The target was a GIY-YIG domain-containing protein from Oomycota, possibly a single domain of a longer chain. Its binding site centered on a helical surface bearing nonpolar and aromatic side chains, with polar and charged residues around the edges.

Target sequence: MIGSIYKIVCSQSEICYIGSTFNLLKHRMIGHRSQFKRWDEGKTTSEFAIYPYFRKYGPYEFKIMLIKQYDVADRHQLHAYETLWINKFKKTCVNKVPPFAPLKQRMQKETVKRYWKANREEINEKNKQYNELHRDRLVEKVICECGGHYQYRGRSYHFKSQKHIRWMEAQHER

The starting binder was a helical miniprotein of 66 residues: MKKRKLTFDEAIELFDEFYEEMIEEGIPPSKYPKLIQKALAKLIKFMDEGFDDFEDVIEEIFSIIN

Backbone model:
């Protein structure tokens, strides 16, 4: 699926808002203006961080711009990229809570906790089956000659690491 | 021993590989939100605070996948 990371900018301020969508940007912006109108009229309490600024400067003073497109497996992956982009623009973006906030963010933790509680037996059984099938491989820890260490499942990424590569190069120069 | 900060491009690339590793290892999608949150928190920490050895970054990120 192709997802887009976008920013909403205003000519009257240095602020921006970072978001993501699988839709056309113009449709996403129409949706924002429509939801802002409902919020501004008191018809909903749902608020995006940019809406007070839409009220201050006018929603049509804002433009939506593409930052980057990603071919993603699902919405979780797109939201993770959005979180990284929010962090990159943290000095000027008005976003309050990114999709994947730090572990101390209570609301996201509470949503996951409710899901876990509701699905606990199914999740535990799937985890047990997975762990039994892959037990020896999952727990195997390997110490590399470069002085690093890795679990078996991370071995390919370890061999691509700078520490391992620098160690290999040092062996040749000696 | 000067610490360097993880770049944005490095964080994106590492997260790409982390996501592919979750899929390749057959991790159930119900676990993804928690694992993603942990990975992003560590990547953001390395971008803000830096690291001494890049291999330690690799190990911290990929050890999240048990």
């Amino acid at each position: 699926m192709i997802g887009s990371i976008y920013k909403i900018v205003c000519s009257q301020s240095e602020i921006c808002y970072i978001g993501s969508t699988f839709n056309l940007l113009k449709h996403r912006m129409i949706g924002h203006r429509s939801q802002f109108k409902r919020w501004d009229e008191g018809k909903t309490t749902s608020e995006f961080a940019i809406y007070p600024y839409f009220r201050k400067y006018g929603p049509y003073e804002f433009k939506i711009m593409l930052i980057k497109q990603y071919d993603v497996a699902d919405r979780h992956q797109l939201h993770a990229y959005e979180t990284l982009w929010i962090n990159k623009f943290k000095k000027t973006c008005v976003n309050k809570v990114p999709p994947f906030a730090p572990l101390k963010q209570r609301m996201q933790k509470e949503t996951v906790k409710r899901y876990w509680k509701a699905n606990r037996e199914e999740i535990n059984e799937k985890n047990k089956q997975y762990n039994e099938l892959h037990r020896d491989r999952l727990v195997e820890k390997v110490i590399c000659e470069c002085g690093g260490h890795y679990q078996y499942r991370g071995r390919s990424y370890h061999f691509k690491s700078q520490k391992h590569i620098r160690w290999m190069e040092a062996q040749h120069e000696r | 021993m000067k610490k360097r900060k993880l770049t944005f491009d490095e964080a994106i690339e590492l997260f790409d590989e982390f996501y592919e590793e979750m899929i390749e290892e057959g991790i159930p999608p119900s676990k993804y939100p928690k694992l993603i949150q942990k990975a992003l928190a560590k990547l953001i920490k390395f971008m803000d605070e830096g690291f001494d050895d890049f291999e330690d970054v690799i190990e911290e990120i990929f050890s999240i996948i048990n």

No binding was measured; every structure and outcome here came from computational prediction. Each trial was made from, and compared with, the best design so far.

## Trial 1: Position 8

Mutating binder phenylalanine 8 to lysine sharply reduced predicted target engagement. In the first helix, Phe8 had rested against the target's Leu84, Trp85 and Lys88, whereas the variant could not be placed reliably. A positive charge probably suited neither the nonpolar patch nor the nearby target lysine.

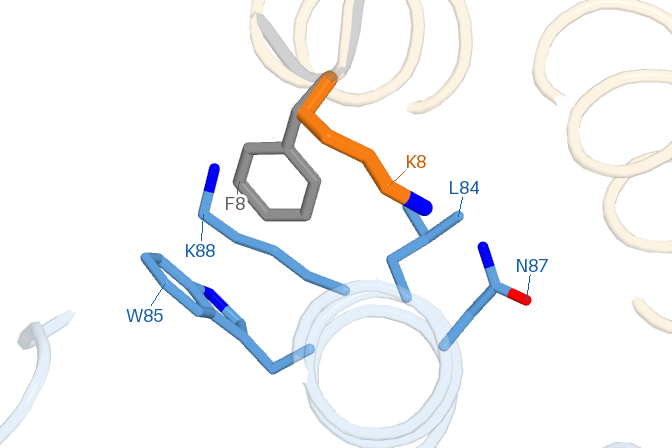
Phenylalanine 8 to lysine, overlaid on the earlier pose near target Leu84, Trp85 and Lys88, with the old side chain gray, the new one orange and target residues blue. Throughout, dashed lines are the polar contacts of just the one model drawn; only those that persist from model to model count as bonds in the text.

## Trial 2: Position 16

Changing binder aspartate 16 to glycine was predicted to be highly favorable. Asp16, in the first helix, had hydrogen-bonded to target Tyr81; glycine only grazed that residue and Gln77. The binder shifted, bringing its Ile12 against target Tyr70 and its Tyr19 against target Ala73 and Asp74.

Removing the side chain may have let the helix settle more closely, a gain worth more than the hydrogen bond. Gly16 was carried forward.

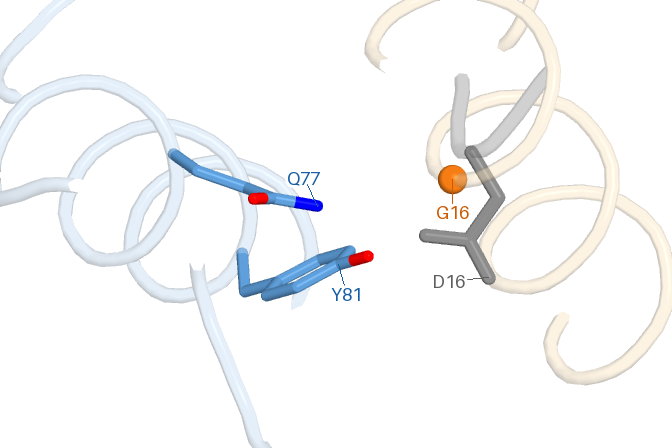
Aspartate 16 to glycine, beside target Gln77 and Tyr81.

## Trial 3: Position 44

The mutation of binder isoleucine 44 to tyrosine was computed to destabilize binding. Ile44, in the second helix, had leaned on target Asn87. Tyrosine kept that contact, reached target Pro102 and hydrogen-bonded to the backbone of target Thr83. As the pose moved, binder Tyr19 also bonded to the backbone of target Gln77. These gains did not explain the decline, and Ile44 stayed.

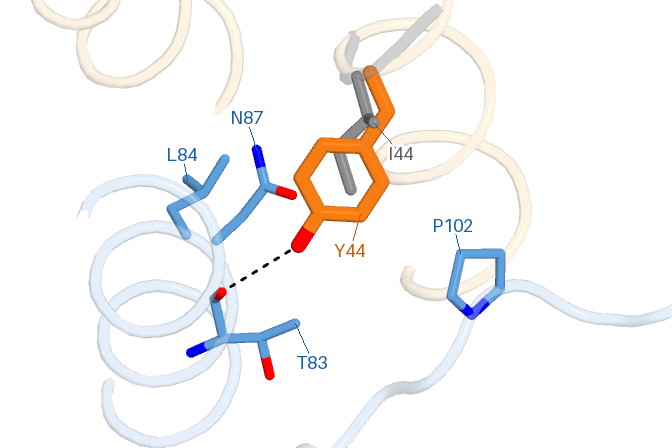
Isoleucine 44 to tyrosine, with target Thr83, Leu84, Asn87 and Pro102.

## Trial 4: Positions 12, 23, 37 and 44

This trial changed binder isoleucine 12 to leucine, isoleucine 23 to valine, glutamine 37 to proline and isoleucine 44 to valine. According to the prediction, the variant was far worse at holding the target.

No dependable pose emerged. Ile12 had lain against target Tyr70, Tyr81 and Leu84, and Ile44 against Asn87, while Ile23 and Gln37 had only brushed the target. Proline could have disrupted the second helix, but no single mutation could be blamed.

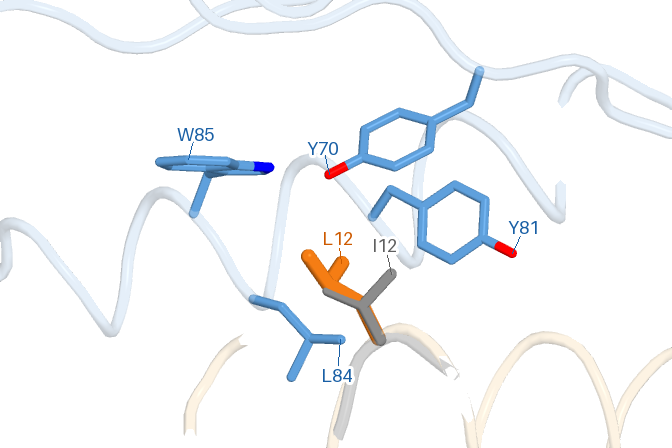
Isoleucine 12 to leucine, overlaid on the earlier pose near target Tyr70, Tyr81, Leu84 and Trp85.

## Trial 5: Position 44

With binder isoleucine 44 changed to histidine, modelled binding was impaired. Histidine retained the contact with target Asn87 and added target Leu84, while the binder moved. As with tyrosine, a ring may have fitted this spot less comfortably than a branched aliphatic side chain.

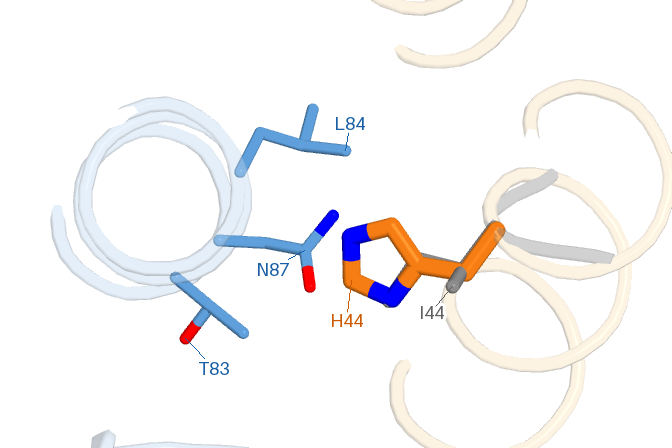
Isoleucine 44 to histidine, near target Thr83, Leu84 and Asn87.

## Trial 6: Position 11

Mutating binder alanine 11 to methionine lowered predicted engagement. Alanine had scarcely reached target Leu84 from the first helix, and methionine pressed against it. In the altered pose, binder Tyr19 gained a hydrogen bond to the backbone of target Gln77, but binder Ile36 lost target His76. The extra bulk may have improved local packing at the expense of the overall fit.

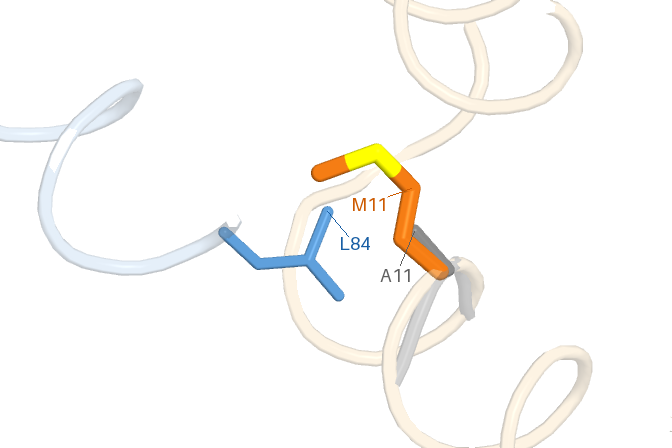
Alanine 11 to methionine, next to target Leu84.

## Trial 7: Positions 15, 19, 37 and 48

Changing binder phenylalanine 15 to alanine, tyrosine 19 to histidine, glutamine 37 to methionine and aspartate 48 to tyrosine was computed to be very unfavorable, and left the binder's placement uncertain.

Phe15 had covered target Ala80 and Tyr81, Tyr19 had hydrogen-bonded to target Asp74, and Asp48 had formed a salt bridge with target Lys90. Gln37 had made little contact. Altering aromatic packing and polar pairings together was probably too costly, though their separate contributions remained unknown.

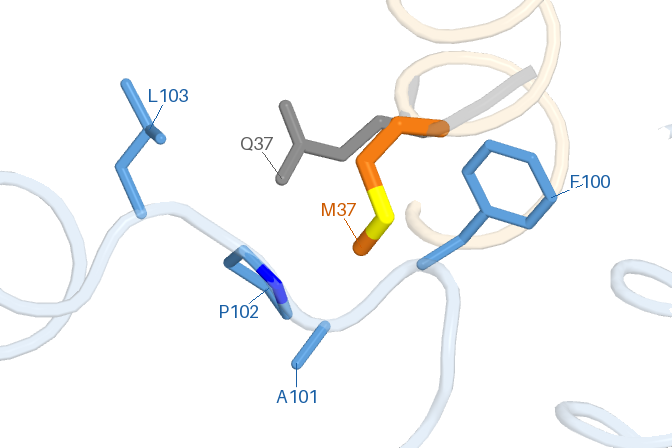
Glutamine 37 to methionine, overlaid on the earlier pose near target Phe100, Ala101, Pro102 and Leu103.

## Trial 8: Positions 16, 33, 37 and 44

Here binder glycine 16 went to lysine, proline 33 to aspartate, glutamine 37 to methionine and isoleucine 44 to arginine. The set was predicted to destabilize binding.

Lys16 and Met37 only skimmed the target. Asp33 and Arg44 replaced packing with hydrogen bonds to target His76 and Asn87, respectively, but Arg44 also sat near the like charge of target Lys90. In the shifted pose, binder Tyr32 met target His76 and binder Tyr19 left target Ala73. Charge repulsion was one possible cause among several.

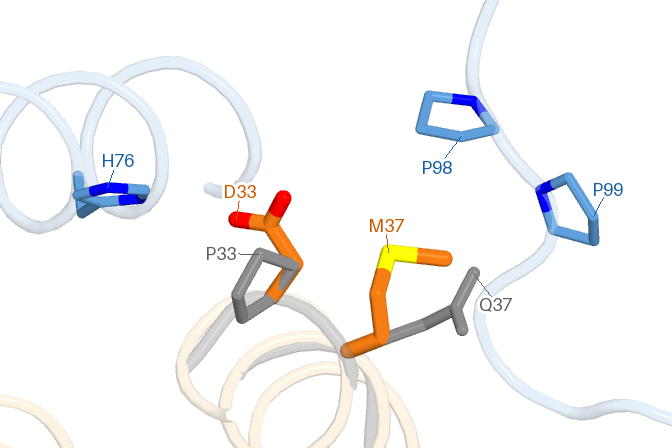
Proline 33 to aspartate and glutamine 37 to methionine, with target His76, Pro98 and Pro99.

## Trial 9: Position 8

In the prediction, mutating binder phenylalanine 8 to valine made the binder better at holding the target. Valine kept the contacts with target Leu84, Trp85 and Lys88. The binder repositioned: its Asp9 formed a salt bridge with target Lys68, its Ala11 met target Leu84 and its Ile12 reached target Trp85, although its Pro33 left target His76.

Taken with the lysine result, this suggested that the patch preferred a compact nonpolar side chain that let neighbors approach. Val8 joined Gly16 in the best design so far.

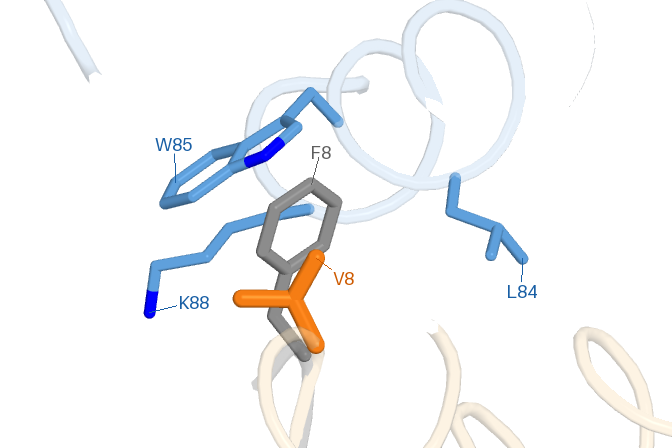
Phenylalanine 8 to valine, against target Leu84, Trp85 and Lys88.

## Trial 10: Position 44

Binder isoleucine 44 to tyrosine, now tried alongside Val8, greatly impaired predicted binding. Where isoleucine had contacted target Asn87, tyrosine also lay against Thr83 and Leu84 and again bonded to the Thr83 backbone. The pose moved once more, perhaps to make room for the ring, but the contacts alone did not account for so large a loss.

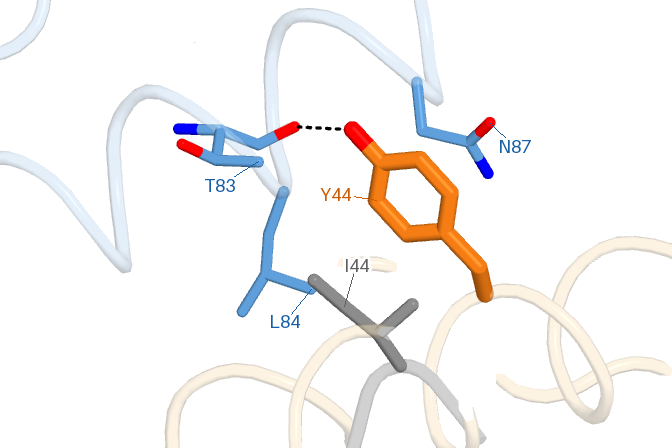
Isoleucine 44 to tyrosine, beside target Thr83, Leu84 and Asn87.

## Trial 11: Positions 16, 48, 53 and 54

Mutating binder glycine 16 to aspartate, aspartate 48 to glycine, aspartate 53 to valine and phenylalanine 54 to isoleucine strongly reduced computed engagement.

Asp16 hydrogen-bonded to target Gln77 and Tyr81 in a changed pose. Gly48 gave up a salt bridge to target Lys90 and a hydrogen bond to target Asn87, and Ile54, in the third helix, lost target Tyr157. Loop position 53 had no lasting contact either way. The result agreed with the earlier preference for Gly16, but the lost contacts could also have contributed.

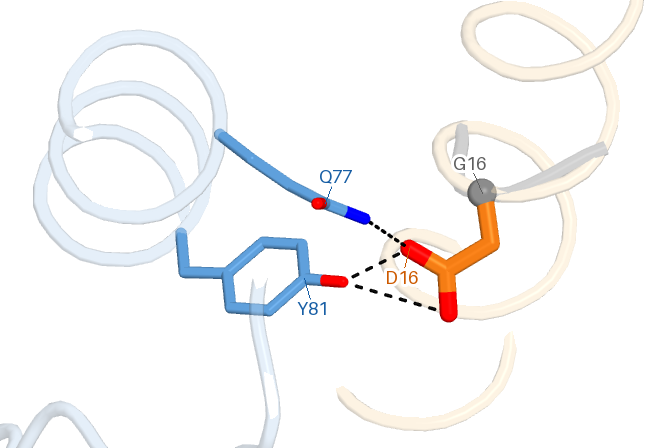
Glycine 16 to aspartate, with target Gln77 and Tyr81.

## Trial 12: Position 12

Changing binder isoleucine 12 to lysine was highly unfavorable in the model. Ile12 had nestled among target Tyr70, Tyr81, Leu84 and Trp85, and with lysine no reliable arrangement was found. Burying a charge in this hydrophobic cluster probably cost too much.

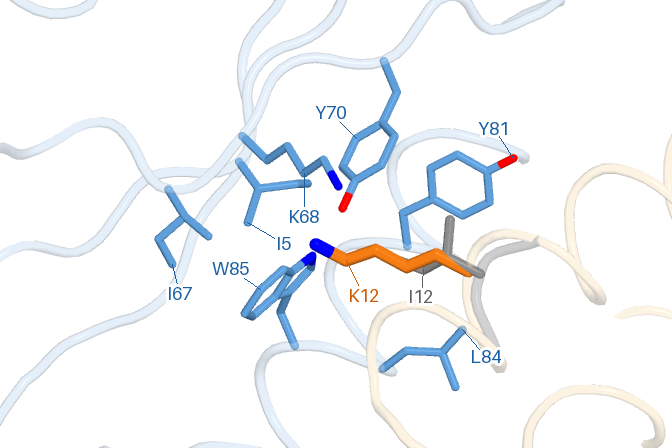
Isoleucine 12 to lysine, overlaid on the earlier pose near target Lys68, Tyr70, Tyr81, Leu84 and Trp85.

## Trial 13: Position 19

The mutation of binder tyrosine 19 to arginine was predicted to destabilize binding severely. From the first helix, Tyr19 had spanned target Ala73, Asp74, His76 and Gln77 and hydrogen-bonded to Asp74. Although arginine could in principle pair with that aspartate, the variant had no well-defined pose. The site apparently needed the flat ring and its hydroxyl more than an opposite charge.

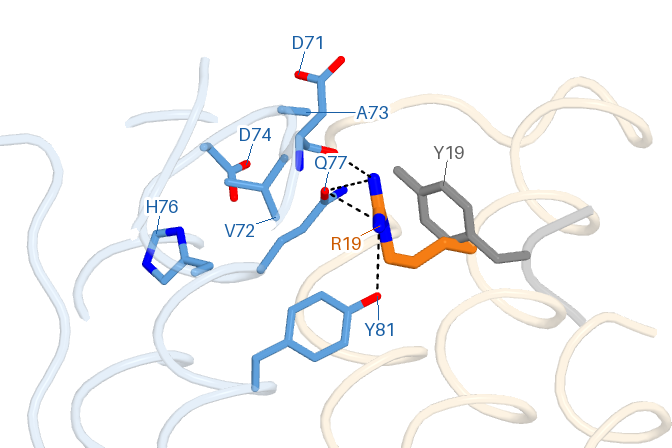
Tyrosine 19 to arginine, near target Ala73, Asp74, His76 and Gln77.

## Trial 14: Position 37

According to the prediction, binder glutamine 37 to asparagine left the hold on the target about the same. Gln37 had touched target Leu103 from the second helix; after a shift in pose, the shorter amide only grazed target Phe100, Ala101 and Pro102. Side-chain reach seemed to matter little here, and Gln37 was kept.

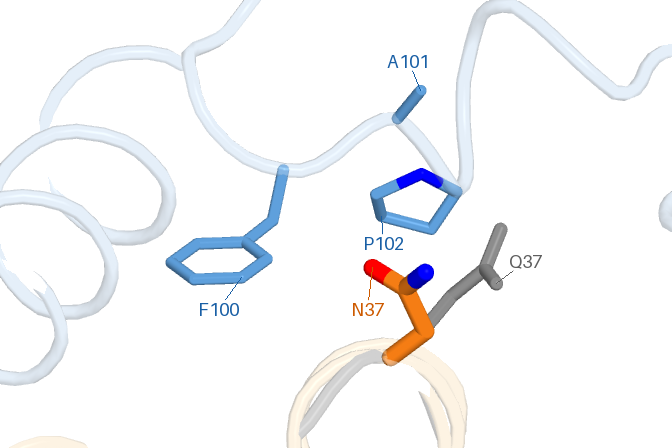
Glutamine 37 to asparagine, beside target Phe100, Ala101 and Pro102.

## Trial 15: Position 59

With binder glutamate 59 changed to leucine, predicted binding was essentially unchanged. Glu59, in the third helix, had rested on target Gln151, while leucine found no consistent partner as the pose moved. That peripheral contact appeared dispensable, and the mutation was not adopted.

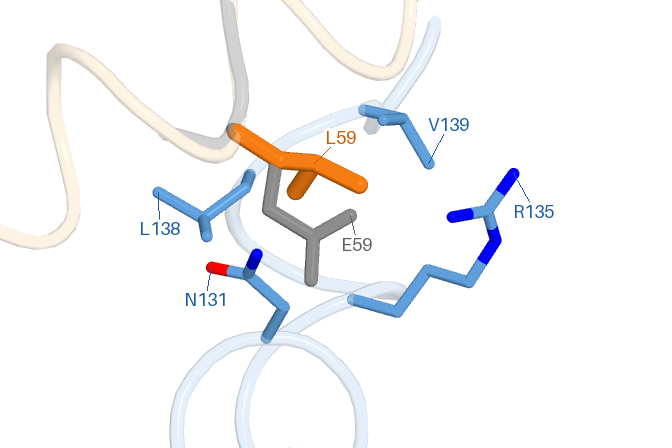
Glutamate 59 to leucine, with target Asn131, Arg135, Leu138 and Val139.

## Trial 16: Positions 1, 12, 41 and 62

Mutating binder methionine 1 to serine, isoleucine 12 to valine, alanine 41 to glycine and phenylalanine 62 to methionine improved predicted engagement.

Positions 1 and 41 had no persistent target contact before or after. In the adjusted pose, Val12 kept target Tyr70, Tyr81 and Leu84 but released Trp85. Met62, in the third helix, only brushed target Gln151, whereas Phe62 had packed against target Arg153 and made a backbone hydrogen bond with it. The contacts did not explain the gain, and no one mutation could take credit. All four were carried forward.

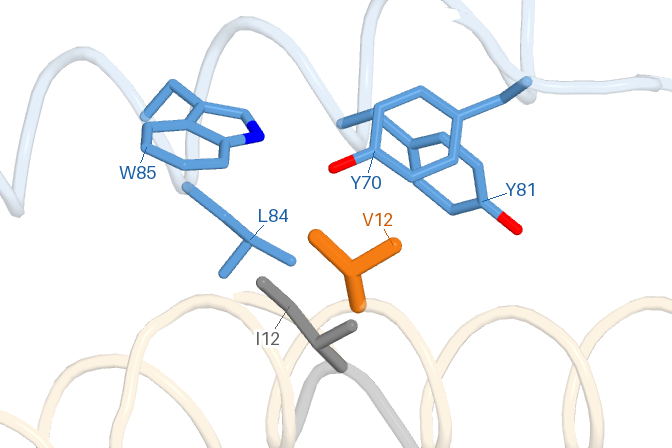
Isoleucine 12 to valine, among target Tyr70, Tyr81, Leu84 and Trp85.

## What the predictions favored

The best design overall came from trial 16 and carried Ser1, Val8, Val12, Gly16, Gly41 and Met62. It had a confidently modelled interface and was predicted to bind far better than the starting design.

Final sequence: SKKRKLTVDEAVELFGEFYEEMIEEGIPPSKYPKLIQKALGKLIKFMDEGFDDFEDVIEEIMSIIN

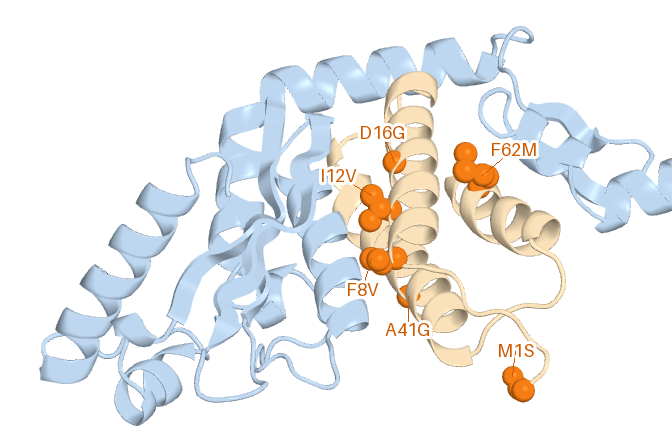
The final complex, with the target pale blue, the binder pale orange and side chains differing from the start as orange spheres.

The predictions favored a close-fitting first helix. That meant compact nonpolar side chains at binder positions 8 and 12 against target Tyr70, Tyr81, Leu84 and Trp85, alanine at 11, glycine at 16, and tyrosine at 19 to pack and hydrogen-bond with target Asp74. Binder Phe15 covered target Ala80 and Tyr81, although it was never varied alone.

On the second helix, the favored design placed Leu40 and Leu43 against target Leu84 and kept Ile44 beside target Asn87. Binder Asp9 and Asp48 paired with target Lys68 and Lys90 at the edges, though neither salt bridge was tested in isolation. Binder positions 37 and 59 tolerated the single mutations tried.

The predictions argued against positive charges at binder positions 8, 12 and 19, rings at 44 and extra bulk at 11. On this target, they favored side chains that let the whole helix sit well over those that merely added a local contact.